Designing a minibinder for a bacterial sulfocyanin-like domain

A surface crowded with glutamates poses a chemical problem. Carboxylates are well solvated, and a partner that covers them must make up for the water it displaces while also fitting the few nonpolar groups among them. The target here, a bacterial sulfocyanin-like C-terminal domain-containing protein, presented such a surface, much of it on loops.

Target sequence: MTRRALLSSALVMSLAACRRGGQAGVTTVTVEPGEYDIKVDKAEVPAGKVRFVAKNVGQMEHELIVLRTDLPADRLPYNEAEQKAEEEQAGEVLGEIEPEDLPPGKTAEMTLDLTAGHYVLLCNIPTHYKQGMHLDLRAR

The starting design was a helical minibinder of 89 residues: QKAPSQAYYKEFGRLEQQFKKNPSPALKKLVQQYYARKKPFHKKYKKLRRERQAIARAARVEAAKKGKKAGAAYLKAVKKYLKKLKKQQ

All structures and binding effects were computed rather than measured, and they may be mistaken. Each trial was made on the best variant so far, called the working design, and compared with it. Target residues are identified as such, and all others belong to the binder.

1. As a result of R52K/Q53F, predicted affinity decreased sharply. Both positions lay in helix 2. Lysine kept the salt bridge that R52 had made with target E88. Q53 had rested against target V93 and hydrogen-bonded to its backbone, whereas phenylalanine, which has no polar group to offer a strand, lay against target L94. The lost hydrogen bond was a plausible cause, although the edits were not separated. Neither was kept.

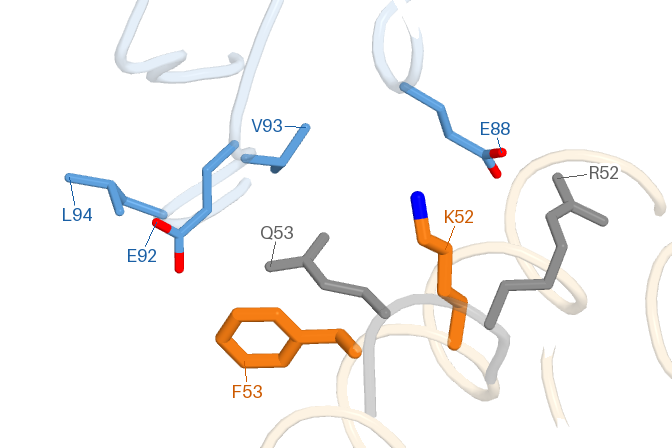
R52K/Q53F near target E88, E92, V93 and L94, with old side chains gray, new ones orange and target residues blue. The close-ups each come from a single predicted structure, whose polar contacts are dashed; a bond that most other predictions lack is treated as absent in the text.

2. A3S/F19K, when compared with the working design, produced much looser predicted binding. A3 had occupied a loop with no lasting target contact, while F19 in helix 1 had covered target Q59 and M60. A charge beside that methionine may have been unfavorable, but the variant could not be placed reliably on the target, so its contacts were unknown. It was set aside.

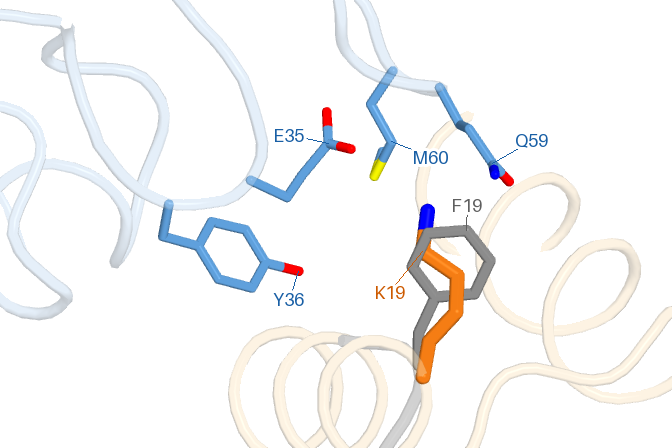
F19K near target E35, Y36, Q59 and M60.

3. Consider Q6Y/V31F. Computed affinity was greatly lowered, and the working design stood. Q6 in helix 1 had only grazed target E80, and V31 in helix 2 had sat against target M60. An aromatic ring might have crowded the space that valine filled, but no dependable model of the complex emerged, and either edit could have been responsible.

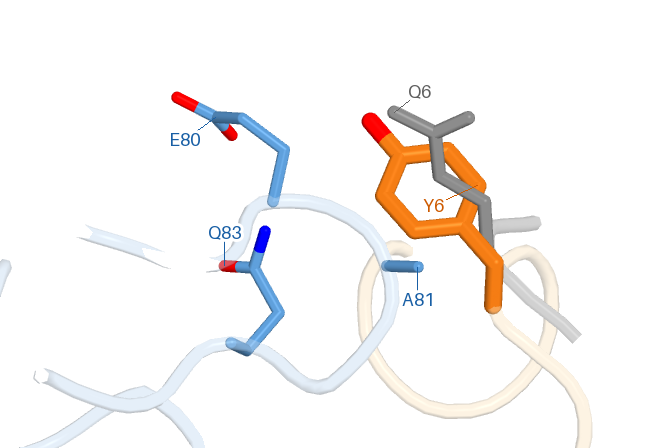
Q6Y near target E80, A81 and Q83.

4. With K46T/R57A, predicted binding persisted essentially unchanged. These helix 2 edits removed salt bridges from K46 to target E63 and E96 and from R57 to target E92. Threonine scarcely reached its neighbors, and alanine made no steady contact. R49 gained a bridge to target E63, however, which suggested that nearby basic residues could partly cover for one another. The edits were not adopted.

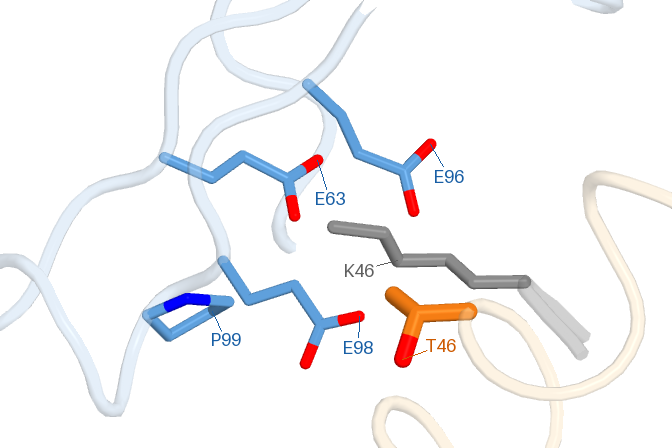
K46T near target E63, E96, E98 and P99.

5. As a result of H42D/Y45H, modelled affinity fell steeply, and both helix 2 edits were dropped. H42 had hydrogen-bonded to target E63 and K84 and lain against target I125 and P126. Aspartate made only a salt bridge with target K84. Y45 had leaned on target K84 and E87, whereas histidine merely brushed target E82. Y35 also lost its hydrogen bond to target E61. Reduced packing and an added carboxylate near target E63 probably both contributed.

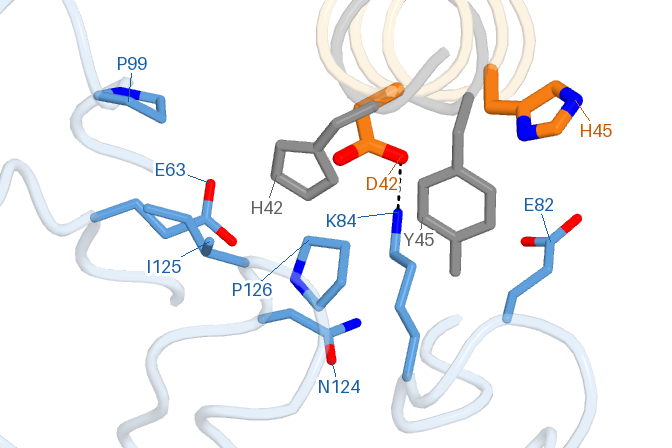
H42D/Y45H near target E63, E82, K84, I125 and P126.

6. Y9H/R49F produced far looser predicted binding than the working design and was discarded. In helix 1, histidine preserved the contacts of Y9 with target E82, Q83 and P126. In helix 2, R49 had formed salt bridges with target E87 and E96 and touched target E88 and V93, but phenylalanine made only glancing contact with target E88. R50 picked up target E87 while releasing target E98. Removing a cation from this acidic cluster seemed the likelier cause.

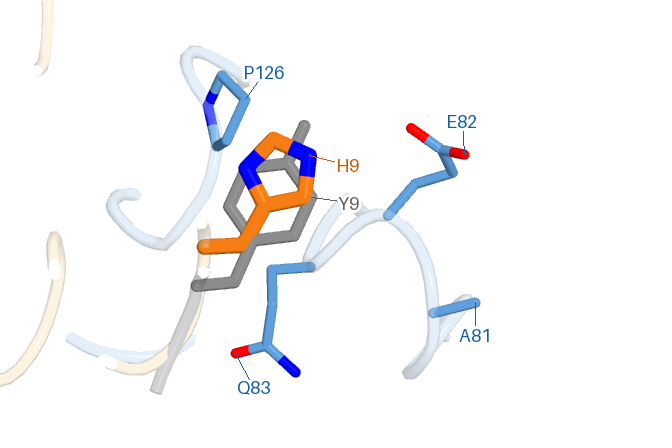
Y9H near target A81, E82, Q83 and P126.

7. Consider F19I/R52K. Expected affinity was lowered, so the pair was not retained. Isoleucine lost the contacts of F19 with target Q59 and M60, and K28 and Q32 also withdrew from that methionine. Lysine at position 52 again maintained the salt bridge to target E88. The contacts did not settle whether the cost came from the branched isoleucine or from exchanging a broad guanidinium group for an amine.

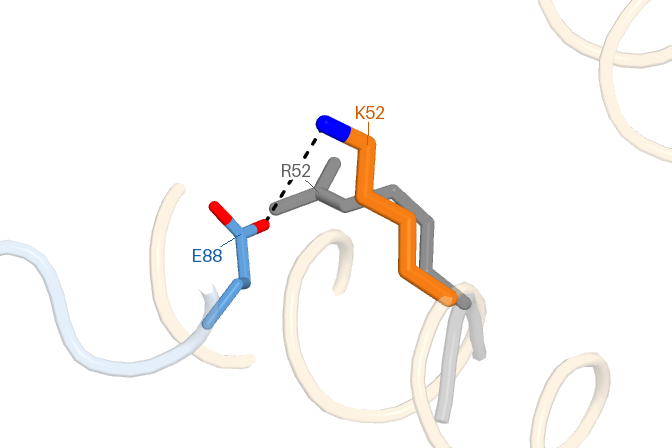
R52K beside target E88.

8. With K46L/K68G, predicted binding improved, and this variant became the working design. Leucine gave up the salt bridges to target E63 and E96 and settled against target E98 and P99. R49 gained contacts with target E63 and I65, while H42 lost its hydrogen bonds. Position 68, in a loop, had no steady target contact before or after. The gain might have reflected nonpolar packing against proline or the backbone freedom of glycine.

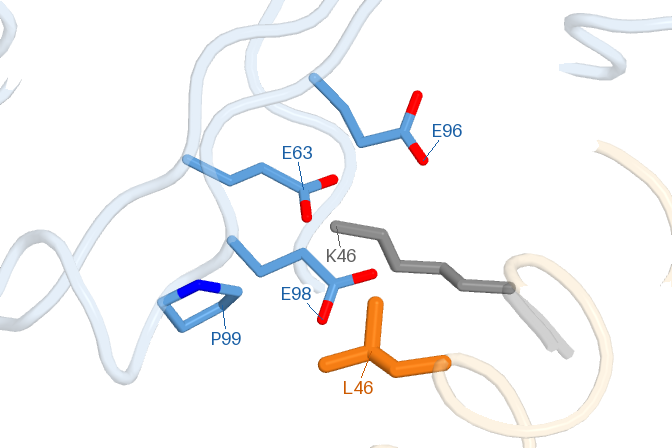
K46L near target E63, E96, E98 and P99.

9. As a result of H42Y/L46K, computed affinity increased. Tyrosine kept histidine's packing on target I125 and P126, extended it to target E63, K84 and N124, and hydrogen-bonded to target E63 and the backbone of target N124 and I125. Restoring K46 traded leucine's packing for the earlier bridges to target E63 and E96. Either the larger polar ring or the recovered charge could have helped. The working design now carried H42Y/K68G.

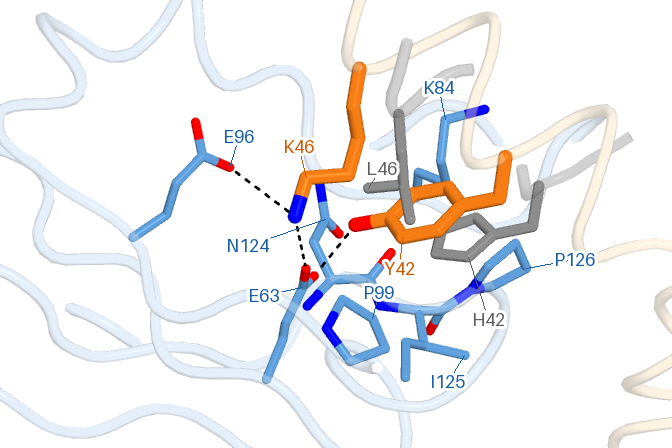
H42Y/L46K near target E63, K84, E96, N124, I125 and P126.

10. E16D/V31E, set against the working design, produced much weaker predicted binding and was rejected. From helix 1, E16 had touched target Y36 and hydrogen-bonded to target T127, H128 and Q131. Aspartate may have been too short for that network, and glutamate at position 31 put a charge where valine had met target M60. Both explanations remained tentative because the variant had no trustworthy bound arrangement.

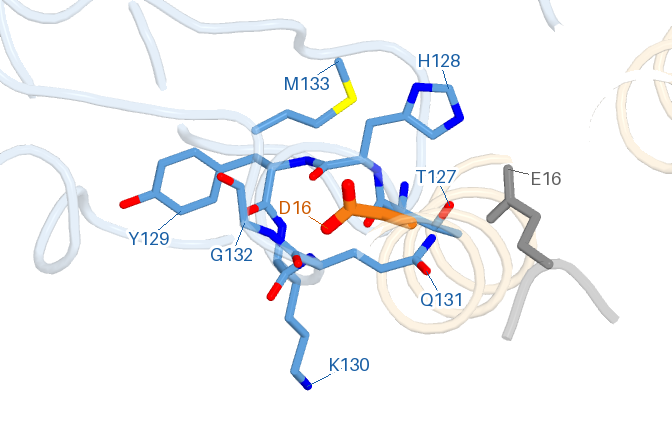
E16D, overlaid on the earlier design's pose, near target T127, H128 and Q131.

11. Consider F19L/K20H. Modelled affinity was neither appreciably raised nor lowered. Leucine did not maintain the contacts of F19 with target Q59 and M60, and its helix 1 neighbor moved from target Y36 to target E35 on becoming histidine. The aromatic contact appeared dispensable, unless new packing by K10 on target Q83 and Y45 on target E87 offset its loss. The working design stayed as it was.

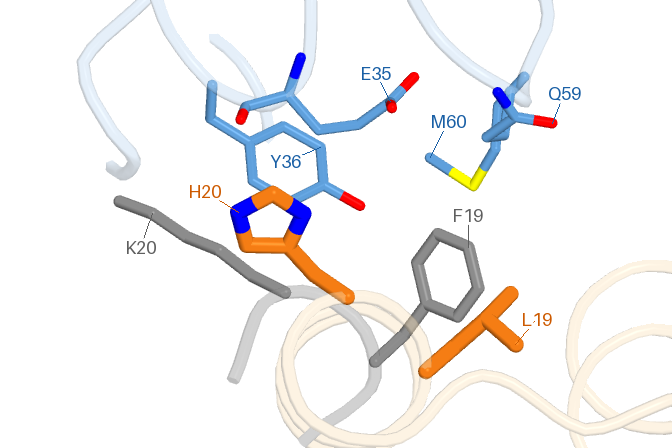
F19L/K20H near target E35, Y36, Q59 and M60.

12. With K39W/A63K, both in helix 2, predicted binding remained about the same. Tryptophan surrendered the salt bridge from K39 to target E61 but stayed against target E100 and also reached target P99. Position 63 remained outside the interface. Added packing may have balanced the lost charge pair, and neither edit was carried forward.

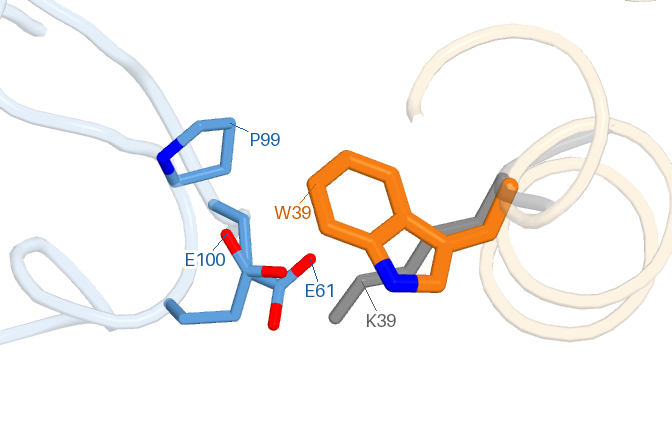
K39W near target E61, P99 and E100.

13. After F12T/F19S, expected affinity held. Threonine still touched target T127, as F12 had. Serine lost the contacts with target Q59 and M60, and K28 and Q32 again left that methionine. These two helix 1 rings apparently contributed little, so the similar losses in trial 7 were unlikely to explain that result alone. The working design was retained.

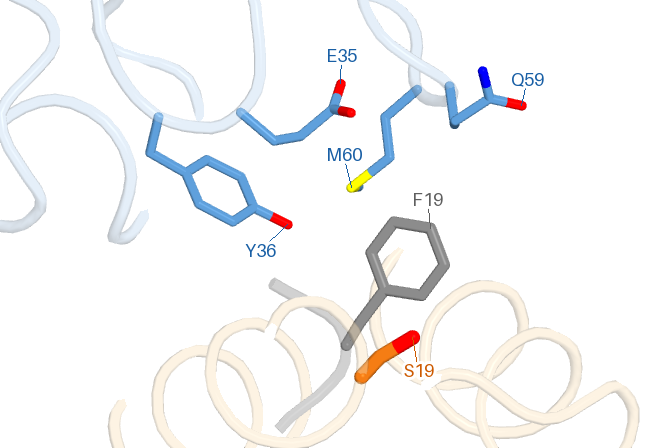
F19S near target E35, Y36, Q59 and M60.

14. K38I/Y42H, when compared with the working design, produced tighter predicted binding and was adopted. In helix 2, isoleucine kept the packing of K38 on target P126 but lost the hydrogen bond to its backbone. The restored H42 had fewer contacts than tyrosine, retaining a hydrogen bond to target E63 and packing on target I125 and P126. Elsewhere, E16 gained a hydrogen bond to target Y36. A nonpolar side chain plausibly suited the proline ring better than lysine had, although K38I was not tested alone.

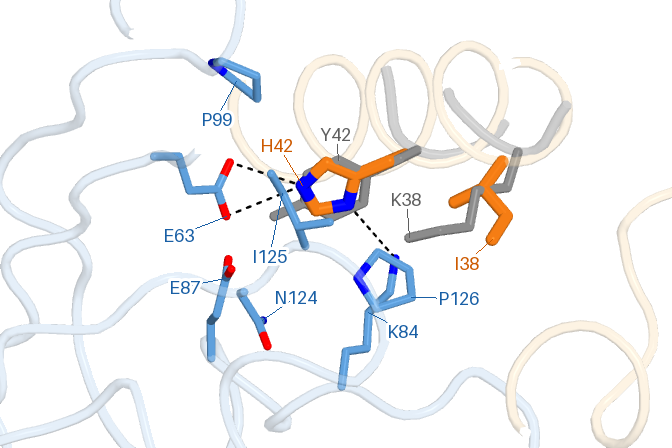
K38I/Y42H near target E63, K84, N124, I125 and P126.

15. Consider Q6A/L48G. Computed affinity stayed roughly level, and the edits were left out. Q6 had touched target E80 and A81 and hydrogen-bonded to the backbone of the former, while alanine reached only target A81. Position 48 in helix 2 made no lasting contact in either form. The hydrogen bond near the start of helix 1 therefore seemed to matter little.

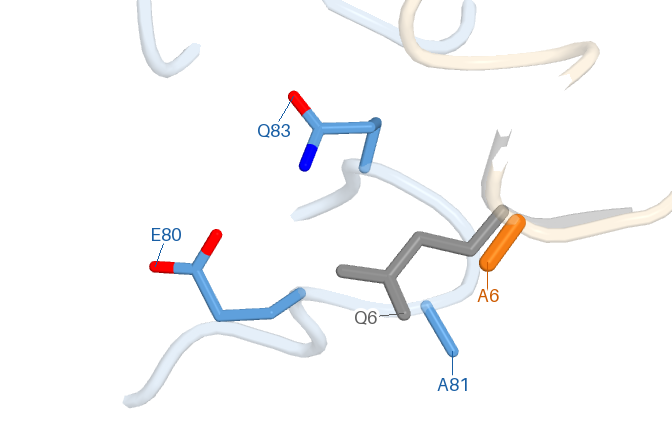
Q6A near target E80, A81 and Q83.

16. With E16Q/V31L, modelled binding persisted much as before. Glutamine preserved hydrogen bonds to target Y36, T127 and H128, lost the one to target Q131 and gained contact with target M60. Leucine met that methionine as valine had. Read alongside trial 10, this suggested that reach mattered more than charge at position 16, and that position 31 accepted a modestly larger aliphatic group. Neither edit was taken up.

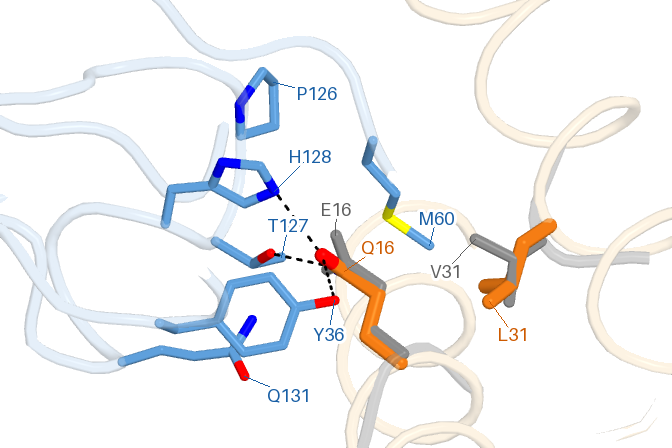
E16Q/V31L near target Y36, M60, T127, H128 and Q131.

17. Following E51Q/V61I, predicted affinity held steady. Neither helix 2 position engaged the target before or after, which probably explained why removing a charge and adding a carbon had so little effect. The working design was unchanged.

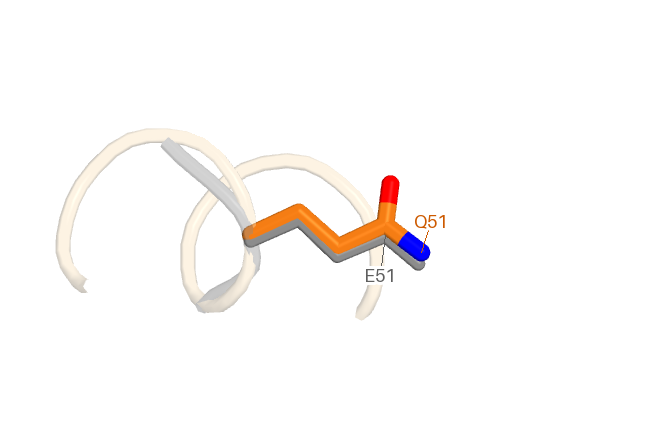
E51Q, with no target residue close enough to be drawn.

The best design overall was the variant from trial 14: QKAPSQAYYKEFGRLEQQFKKNPSPALKKLVQQYYARIKPFHKKYKKLRRERQAIARAARVEAAKKGGKAGAAYLKAVKKYLKKLKKQQ

It was predicted to bind far better than the start, with a confidently modelled interface. Because positions 42 and 46 had returned to their original residues, it differed only by K38I/K68G. Of these, only I38 touched the target, and the contacts did not explain any contribution from G68.

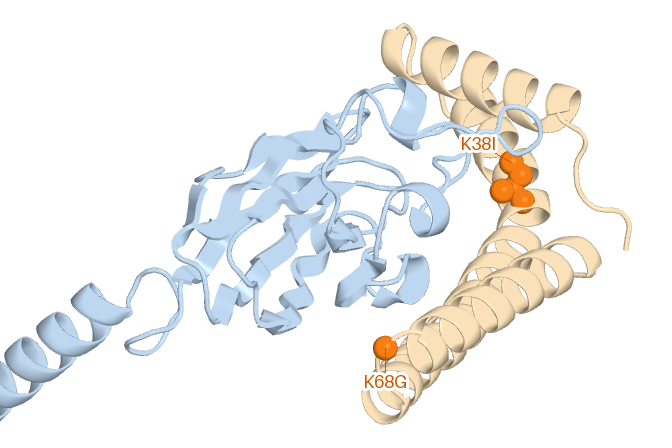
The final complex, with the target pale blue, the binder pale orange and side chains that differ from the start as orange spheres.

The predictions favored a binder that met the target's glutamates with basic side chains and covered its nonpolar loop residues with uncharged ones. Since all edits came in pairs, the preferences at single positions were inferences. Helix 2 carried most of the interface. It did best with nonpolar I38 against target P126, a hydrogen-bonding ring such as histidine or tyrosine at position 42, and Y45 against target K84 and E87. Farther along, the favored pattern placed R49 between target E87 and E96, R52 at target E88 and the Q53 amide on the backbone of target V93. Position 31 suited valine or leucine beside target M60, and position 16 in helix 1 suited glutamate or glutamine reaching target T127 and H128. Positions 12, 39, 46 and 57 were more forgiving, and position 19 accepted leucine or serine. The predictions argued against acids at positions 31 and 42, phenylalanine at 31, 49 or 53, a shortened side chain at 16, and possibly lysine at 19 or 52.